A small serine on one of the target's helices, with arginines just before it, sits at the middle of this site. The target is an ArsR/SmtB family metalloregulator transcription factor from Micrococcales, and the binder is an antibody Fv. Every structure here is a prediction, and every binding outcome is computed from those structures, not measured.

Target: MREDLEPAAELFKVLSSASRLRLLRELERERSTVGSLAERTGLSQPLVSQHLRTLRSAGLVAVERIGREAHYSVADTHVTRIVDDAVRHALEG

Starting Fv: VH: QVQLVQSGAEVKKPGSSVKVSCKASGYTNALGPINWVRQAPGQGLEWIGQIFPWIGRANYNAKFQGRVTITVDKSTTTAYMELSSLRSEDTAVYFCAGGNQNDNGNLLDYWGQGTTVTVSS VL: DIQMTQSPSSLSASVGDRVTITCKASQDVLDELAWYQQKPGKAPKFLIYYADRLAWGVPDRFSGSGSGTDFTLTISSLQPEDFATYFCQQILYLPATFGQGTKLEIK

The predicted pose of the binder on its target:
Amino acid sequence: MREDLEPAAELFKVLSSASRLRLLRELERERSTVGSLAERTGLSQPLVSQHLRTLRSAGLVAVERIGREAHYSVADTHVTRIVDDAVRHALEG
Amino acid sequence: QVQLVQSGAEVKKPGSSVKVSCKASGYTNALGPINWVRQAPGQGLEWIGQIFPWIGRANYNAKFQGRVTITVDKSTTTAYMELSSLRSEDTAVYFCAGGNQNDNGNLLDYWGQGTTVTVSS
Amino acid sequence: DIQMTQSPSSLSASVGDRVTITCKASQDVLDELAWYQQKPGKAPKFLIYYADRLAWGVPDRFSGSGSGTDFTLTISSLQPEDFATYFCQQILYLPATFGQGTKLEIK
Repeated sequence: MREDLEPAAELFKVLSSASRLRLLRELERERSTVGSLAERTGLSQPLVSQHLRTLRSAGLVAVERIGREAHYSVADTHVTRIVDDAVRHALEG
Repeated sequence: QVQLVQSGAEVKKPGSSVKVSCKASGYTNALGPINWVRQAPGQGLEWIGQIFPWIGRANYNAKFQGRVTITVDKSTTTAYMELSSLRSEDTAVYFCAGGNQNDNGNLLDYWGQGTTVTVSS
Repeated sequence: DIQMTQSPSSLSASVGDRVTITCKASQDVLDELAWYQQKPGKAPKFLIYYADRLAWGVPDRFSGSGSGTDFTLTISSLQPEDFATYFCQQILYLPATFGQGTKLEIK
């Protein structure tokens, strides 16, 4: 059977944004609202919302209601390990 | 564009299982998760669950948790929804549907033609 | 689960009329609301996403508005091909629940 690399390639396209990497790193630390993420990252709320939609569609981020607010969290810990390794490697060089 | 083509109609006895297929064709590498939705005769739409094909993870409506399994065969670009312990209430048209990877994963842009499942004794 | 309530359940209107259908969420769903059109025996057709954005190929007589819990679908000048059932869906939370539907009949 031929190895299918397209799913991995699409995953790396999703991860190819510094903004989306930063959002994933922040969500790895704690679940967060759009407002909190915008504050911590310096990104506008509309831009945070758009990046979160991309991450949700890829299955990397989930949304749950806590109280009356939407809270986002990491949904795939394998991907956070990949991101951690990539960031660590980039800083070593 | 993306086309979703589903398997044919099924007539089942109570207590049995049904497995509906949904084959994606066209520009599938931008396809977001595949969702499953059903519609009982004369009724509205009910979300069953979804699968993210790249990672194989599924989310389910708790109403169906334990009776439904959603899977994907990446080599054939086909998603499956299997519903077990069928009851007459499960008589419905079952749809697969999805959007592109830049939407939120729950938006249903592309729809299959539907698969009628009839549960009768 | 978030309940989505549509009003009215059905309505009759004439070609050329302005038609308004409402959808109310049991809690705040931001702008994460979609509208679908379904004709008898067919799969639903995607109309509007994120409350007010028109899907590709949908005539501009269709429009959406609202945010939070109260949403509206408007057809500004009803055409014969608009006879259908219309559903809203919240797409923020799982399960991504639908309204009960609004059946639009043309006189």

Numbering runs sequentially along each chain, with no antibody scheme. Binder residues are marked heavy or light. At the start, the heavy chain surrounds that serine, target S57, along with A58 and G59. The light chain meets target R53 and R56 and the strands carrying V63, R65 and A70. Each candidate is compared with its parent, the best design so far.

The first candidate changes I to E at light position 91 in CDR-L3, where the backbone hydrogen bonds to target R56. Predicted affinity is about the same. The glutamate only grazes R56, forming no salt bridge, and heavy Q101 and D103 lose their backbone bonds to target S57. A nearby opposite charge evidently does not guarantee a gain, and the parent stays.

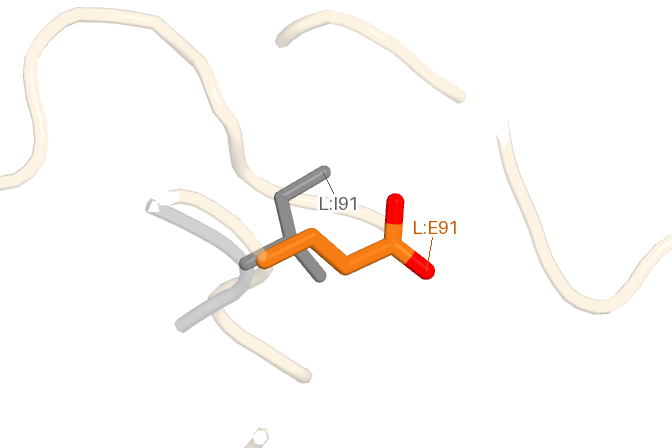
Light I91E, with no target residue close enough to draw; close-ups show old side chains in gray, new ones in orange and target residues in blue. In every panel, a dashed line is a polar contact in that particular model; the text goes by what most predictions agree on, which may be fewer bonds.

Next is N to Y at heavy position 29, a CDR-H1 residue that brushes target E10. Binding is predicted to change little. The tyrosine skims target E6, E10 and K13, probably too loosely to matter, and is not kept.

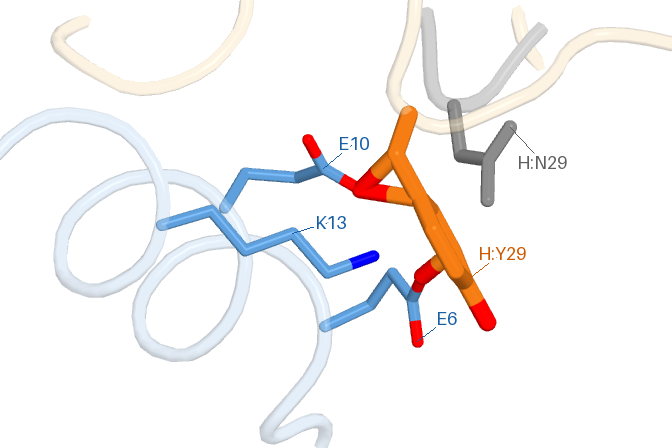
Heavy N29Y with target E6, E10 and K13.

Four heavy mutations follow together: R to V at position 57, Q to K at 101, D to N at 103 and N to L at 104. Heavy R57 bonds to the backbone of target G59, heavy Q101 and D103 bond through their backbones to target S57, and heavy N104 rests against target R53 and R56. This candidate is expected to be a weaker binder. All those contacts disappear, leaving the new lysine just brushing target E10. Losing so much around the serine is a plausible cause, though no single mutation can be blamed.

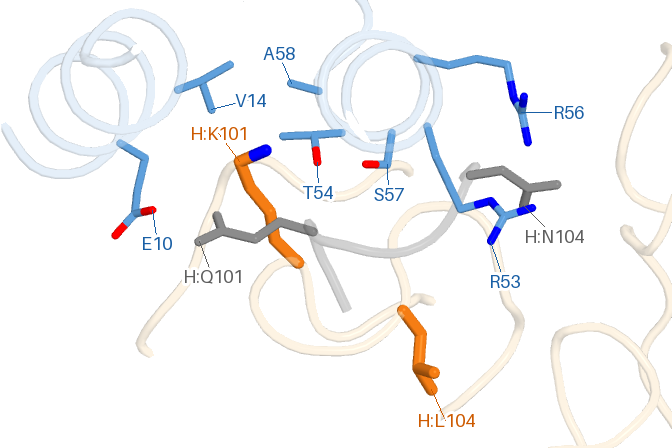
Heavy Q101K and N104L with target E10, V14, R53, T54, R56, S57 and A58.

Another candidate combines N to S at heavy position 29, G to D at heavy 105 and Y to I at light 93. The asparagine and glycine lightly touch target E10 and S57, respectively. The tyrosine lies across target V63, E64, R65 and A70 and bonds to the A70 backbone. Predicted affinity is far lower, and the model cannot place the Fv reliably. Isoleucine may cover the strands poorly, or aspartate may crowd the serine, but there are no contacts to check.

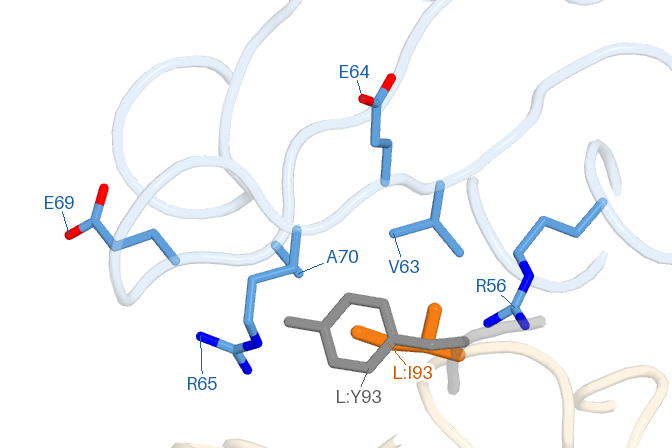
Light Y93I with target R56, V63, E64, R65, E69 and A70.

Now come G to R at heavy position 32, W to I at heavy 54, I to N at heavy 55 and L to R at light 30. In the parent, the glycine grazes target S57, the tryptophan sits against P7 and A58, the isoleucine leans on G59, and the leucine has no lasting contact. The set is predicted to improve binding and becomes the parent.

Heavy I54 now nestles against target L11 and A58. Heavy N55 hydrogen bonds to target D76 and the G59 backbone, which heavy R57 releases. Light R30 bonds to target Y72, while heavy R32 finds no stable partner. A compact hydrophobic group beside an amide seems well matched to this spot, where greasy helix side chains meet a polar loop, but the credit belongs to the whole set.

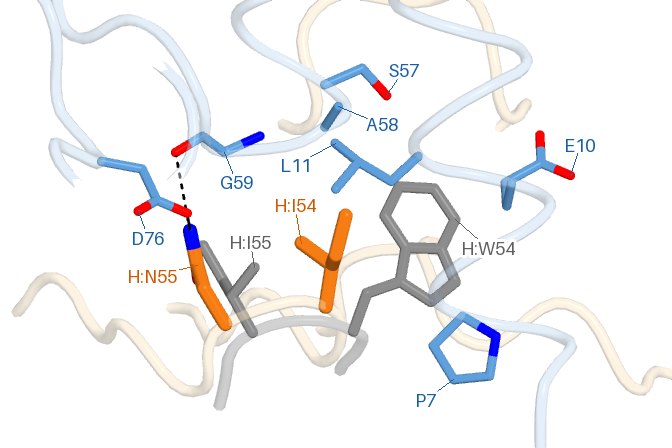
Heavy W54I and I55N with target P7, E10, L11, S57, A58, G59 and D76.

The next candidate has L to P at heavy position 31, N to E at heavy 100, G to N at heavy 105 and Y to H at light 50. The leucine lies against target E10, the asparagine and glycine skim S57, and the tyrosine rests on target R53. A much weaker binder is expected, with no dependable docking. Proline could distort CDR-H1, and replacing the glycine could disturb CDR-H3, but both are guesses.

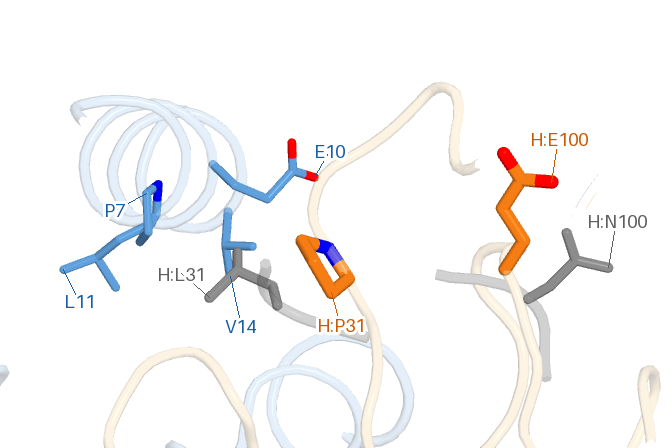
Heavy L31P and N100E overlaid on the parent's pose, with target P7, E10, L11 and V14.

Heavy position 31 then goes from L to W, along with N to T at heavy 102, D to V at heavy 103 and Y to F at light 50. The leucine contacts target E10, the asparagine grazes R53, T54 and S57, the aspartate's backbone bonds to S57, and the tyrosine meets target R53. These mutations are predicted to impair binding severely. The tryptophan settles against target E6 instead, and both CDR-H3 residues lose contact, while the phenylalanine keeps its place on target R53. That suggests, without proving it, that the trouble is in the heavy chain.

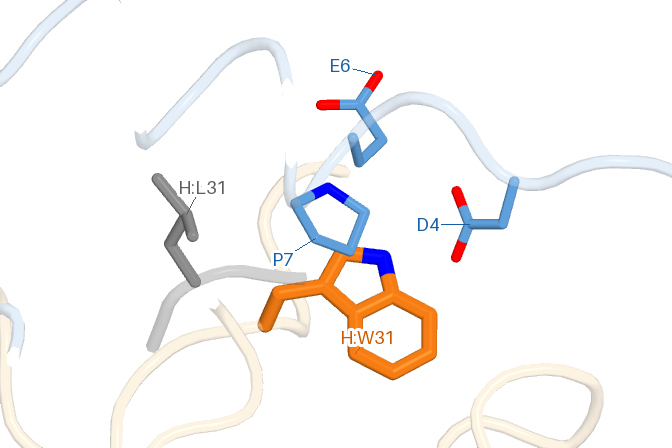
Heavy L31W with target D4, E6 and P7, the parent overlaid on the new pose.

A to T at heavy position 58 alters a CDR-H2 residue with no regular target contact. Predicted affinity holds roughly level. The threonine also stays off the target, which probably explains the result, and it is not carried forward.

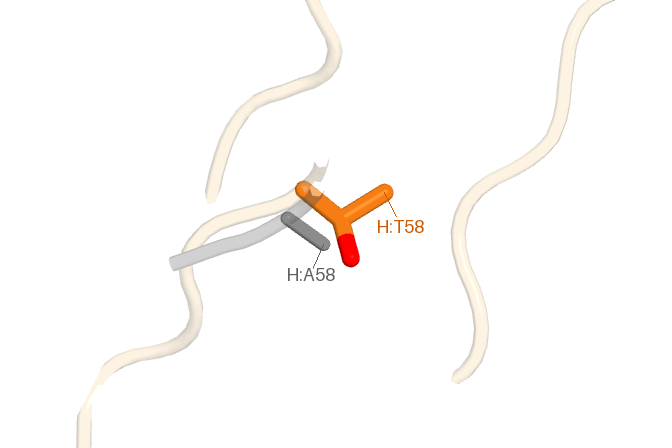
Heavy A58T, with no target residue near enough to draw.

P to M at heavy position 33 replaces a CDR-H1 proline that now only brushes target S57. Predicted affinity is higher, making this the parent. The methionine touches S57 just as lightly, but neighboring heavy R32 gains a salt bridge to target E10. Removing the proline may free the loop to aim that arginine, apparently outweighing the loss of heavy D103's bond to S57 and heavy N104's contact with R56.

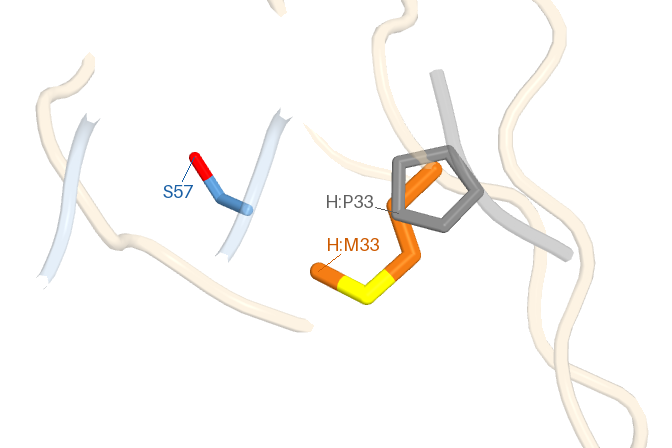
Heavy P33M with target S57.

R to S at light position 30 shortens a side chain that, in this parent, only skims target V34, A70 and Y72. No real change in binding is predicted. The serine loses touch with the target, and light I91 and L92 lose their backbone bonds to target R56. The arginine stays, although it appears to contribute little.

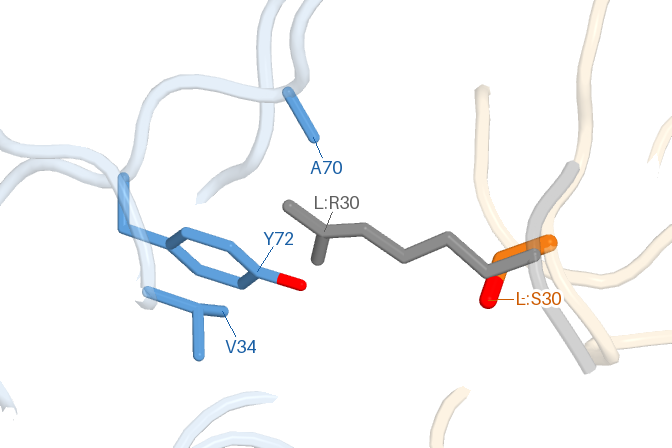
Light R30S with target V34, A70 and Y72.

Then come R to F at heavy position 32, N to G at heavy 104, Y to F at light 93 and L to Q at light 94. The arginine pairs with target E10 and touches A58, and the tyrosine covers the strands and bonds to the A70 backbone. The asparagine and leucine graze target T54 and R56, respectively. This candidate is expected to be a far weaker binder. Heavy F32 and light Q94 make no lasting contact, and light F93 keeps the packing but loses the hydrogen bond. The light backbone bonds to R56 also go, but the previous candidate tolerated that, so the lost salt bridge and hydroxyl are likelier suspects.

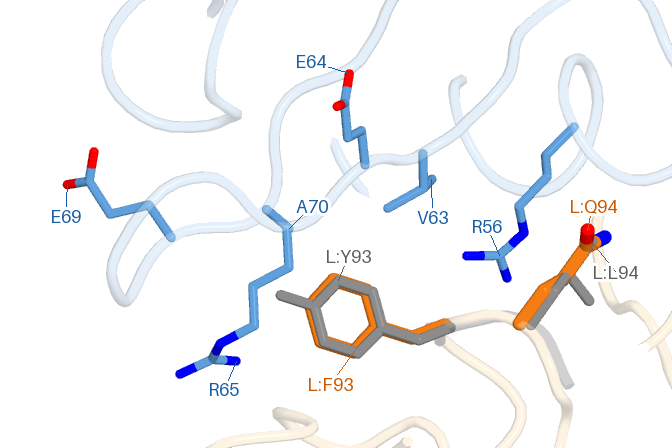
Light Y93F and L94Q with target R56, V63, E64, R65, E69 and A70.

The following candidate carries M back to P at heavy position 33, G to N at heavy 99 and 105, and R to S at light 30. Heavy M33 and G105 brush target S57, heavy G99 is out of contact, and light R30 skims target V34, A70 and Y72. Predicted affinity is much lower, and no trustworthy complex emerges. Restoring the proline undoes an earlier gain. Also, every candidate so far that replaces heavy G105 fails to dock reliably, hinting that a side chain fits badly there, though it is never changed alone.

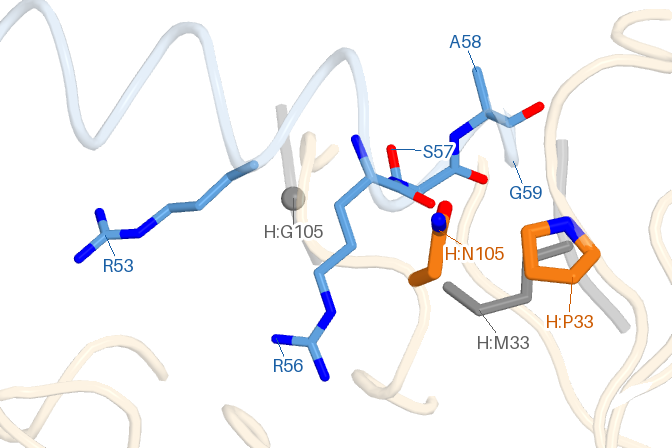
Heavy G105N and M33P overlaid on the parent's pose, with target R53, R56, S57, A58 and G59.

N to P at heavy position 106 changes a CDR-H3 residue that has no settled contact. The mutation is predicted to improve binding and is kept. The proline ring lies against target R53 and R56, while light L92 gives up its bond to R56 and gains contact with target V63. Arginines have long nonpolar stems that suit such a ring, and proline may also steady the loop.

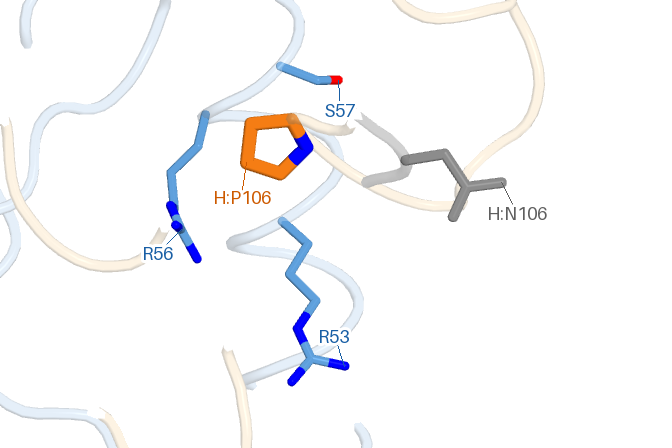
Heavy N106P with target R53, R56 and S57, the parent overlaid on the new pose.

E to R at light position 32 swaps out a CDR-L1 glutamate that forms salt bridges with target R53 and R56. Predicted affinity falls sharply, and the model finds no convincing placement. Since this mutation stands alone, the position clearly matters. The likely reason is that a positive charge now faces the arginines that the glutamate attracted.

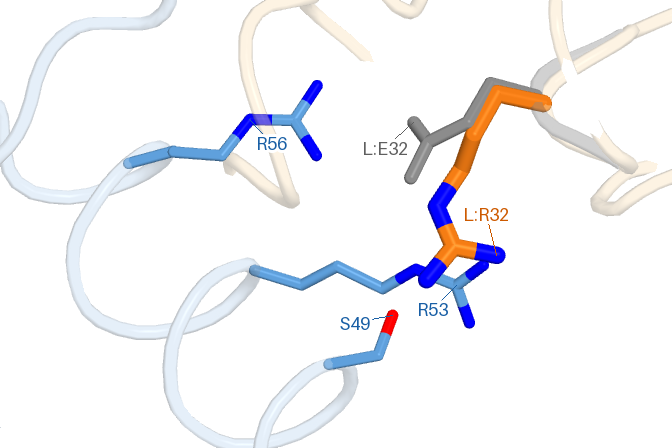
Light E32R overlaid on the parent's pose, with target S49, R53 and R56.

Three heavy mutations come next: N to L at position 29, G to N at 99 and D to S at 103. The asparagine and glycine are off the target, and the aspartate rests against target T54. This candidate is expected to be a stronger binder and replaces the parent. Heavy N99 hydrogen bonds to target S57, as does the backbone of heavy G105, while heavy L29 and S103 make no stable contact. Better bonding to the serine is the likeliest explanation, though no mutation is isolated. The same asparagine at 99 appeared in a candidate that fared badly, so its company matters.

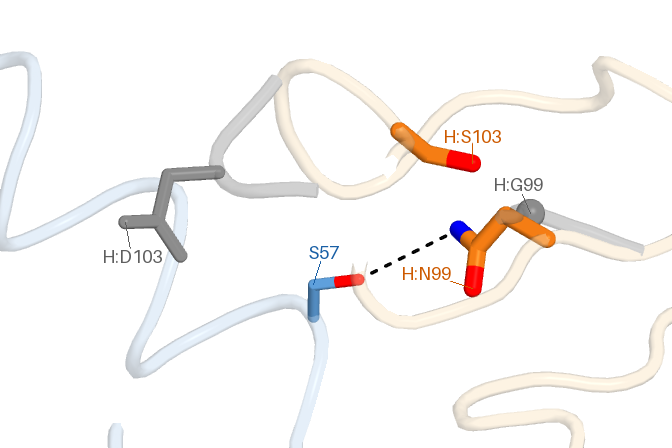
Heavy D103S and G99N with target S57, the parent overlaid on the new pose.

That candidate is the best overall, with a confidently modelled interface and predicted affinity far higher than the start. It carries heavy L29, R32, M33, I54, N55, N99, S103 and P106, plus light R30.

Final Fv: VH: QVQLVQSGAEVKKPGSSVKVSCKASGYTLALRMINWVRQAPGQGLEWIGQIFPINGRANYNAKFQGRVTITVDKSTTTAYMELSSLRSEDTAVYFCAGNNQNSNGPLLDYWGQGTTVTVSS VL: DIQMTQSPSSLSASVGDRVTITCKASQDVRDELAWYQQKPGKAPKFLIYYADRLAWGVPDRFSGSGSGTDFTLTISSLQPEDFATYFCQQILYLPATFGQGTKLEIK

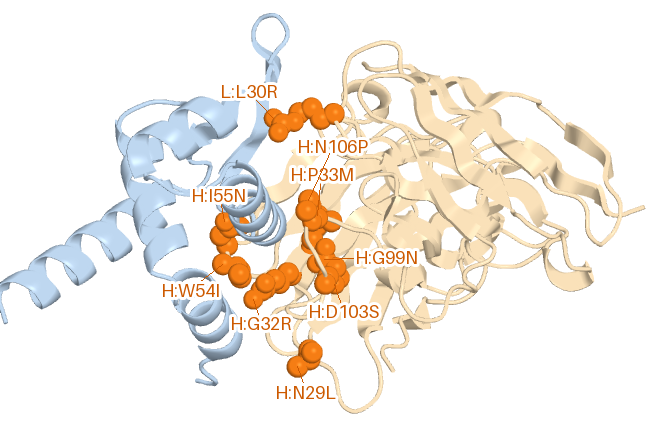
The final complex, with the target pale blue, the binder pale orange and side chains that differ from the start as orange spheres.

For this target, the predictions favor acidic side chains at light 31 and especially 32 facing target R53 and R56, with proline at heavy 106 against those arginines. Around target S57, they favor an amide at heavy 99 and glycine at heavy 105. Target E10 is served by arginine at heavy 32, apparently helped by methionine in place of proline at heavy 33. In CDR-H2, the favored arrangement is an aromatic at heavy 52 over target S57 to G59, a compact hydrophobe at heavy 54 against target L11 and A58, and an amide at heavy 55 for target G59 and D76. Tyrosine at light 93 covers the strands.

The clearest thing to avoid is a positive charge at light 32. Replacing heavy G105, heavy L31 or light Y93, or stripping several CDR-H3 contacts at once, also goes with weaker predicted binding, although that evidence comes only from combined mutations.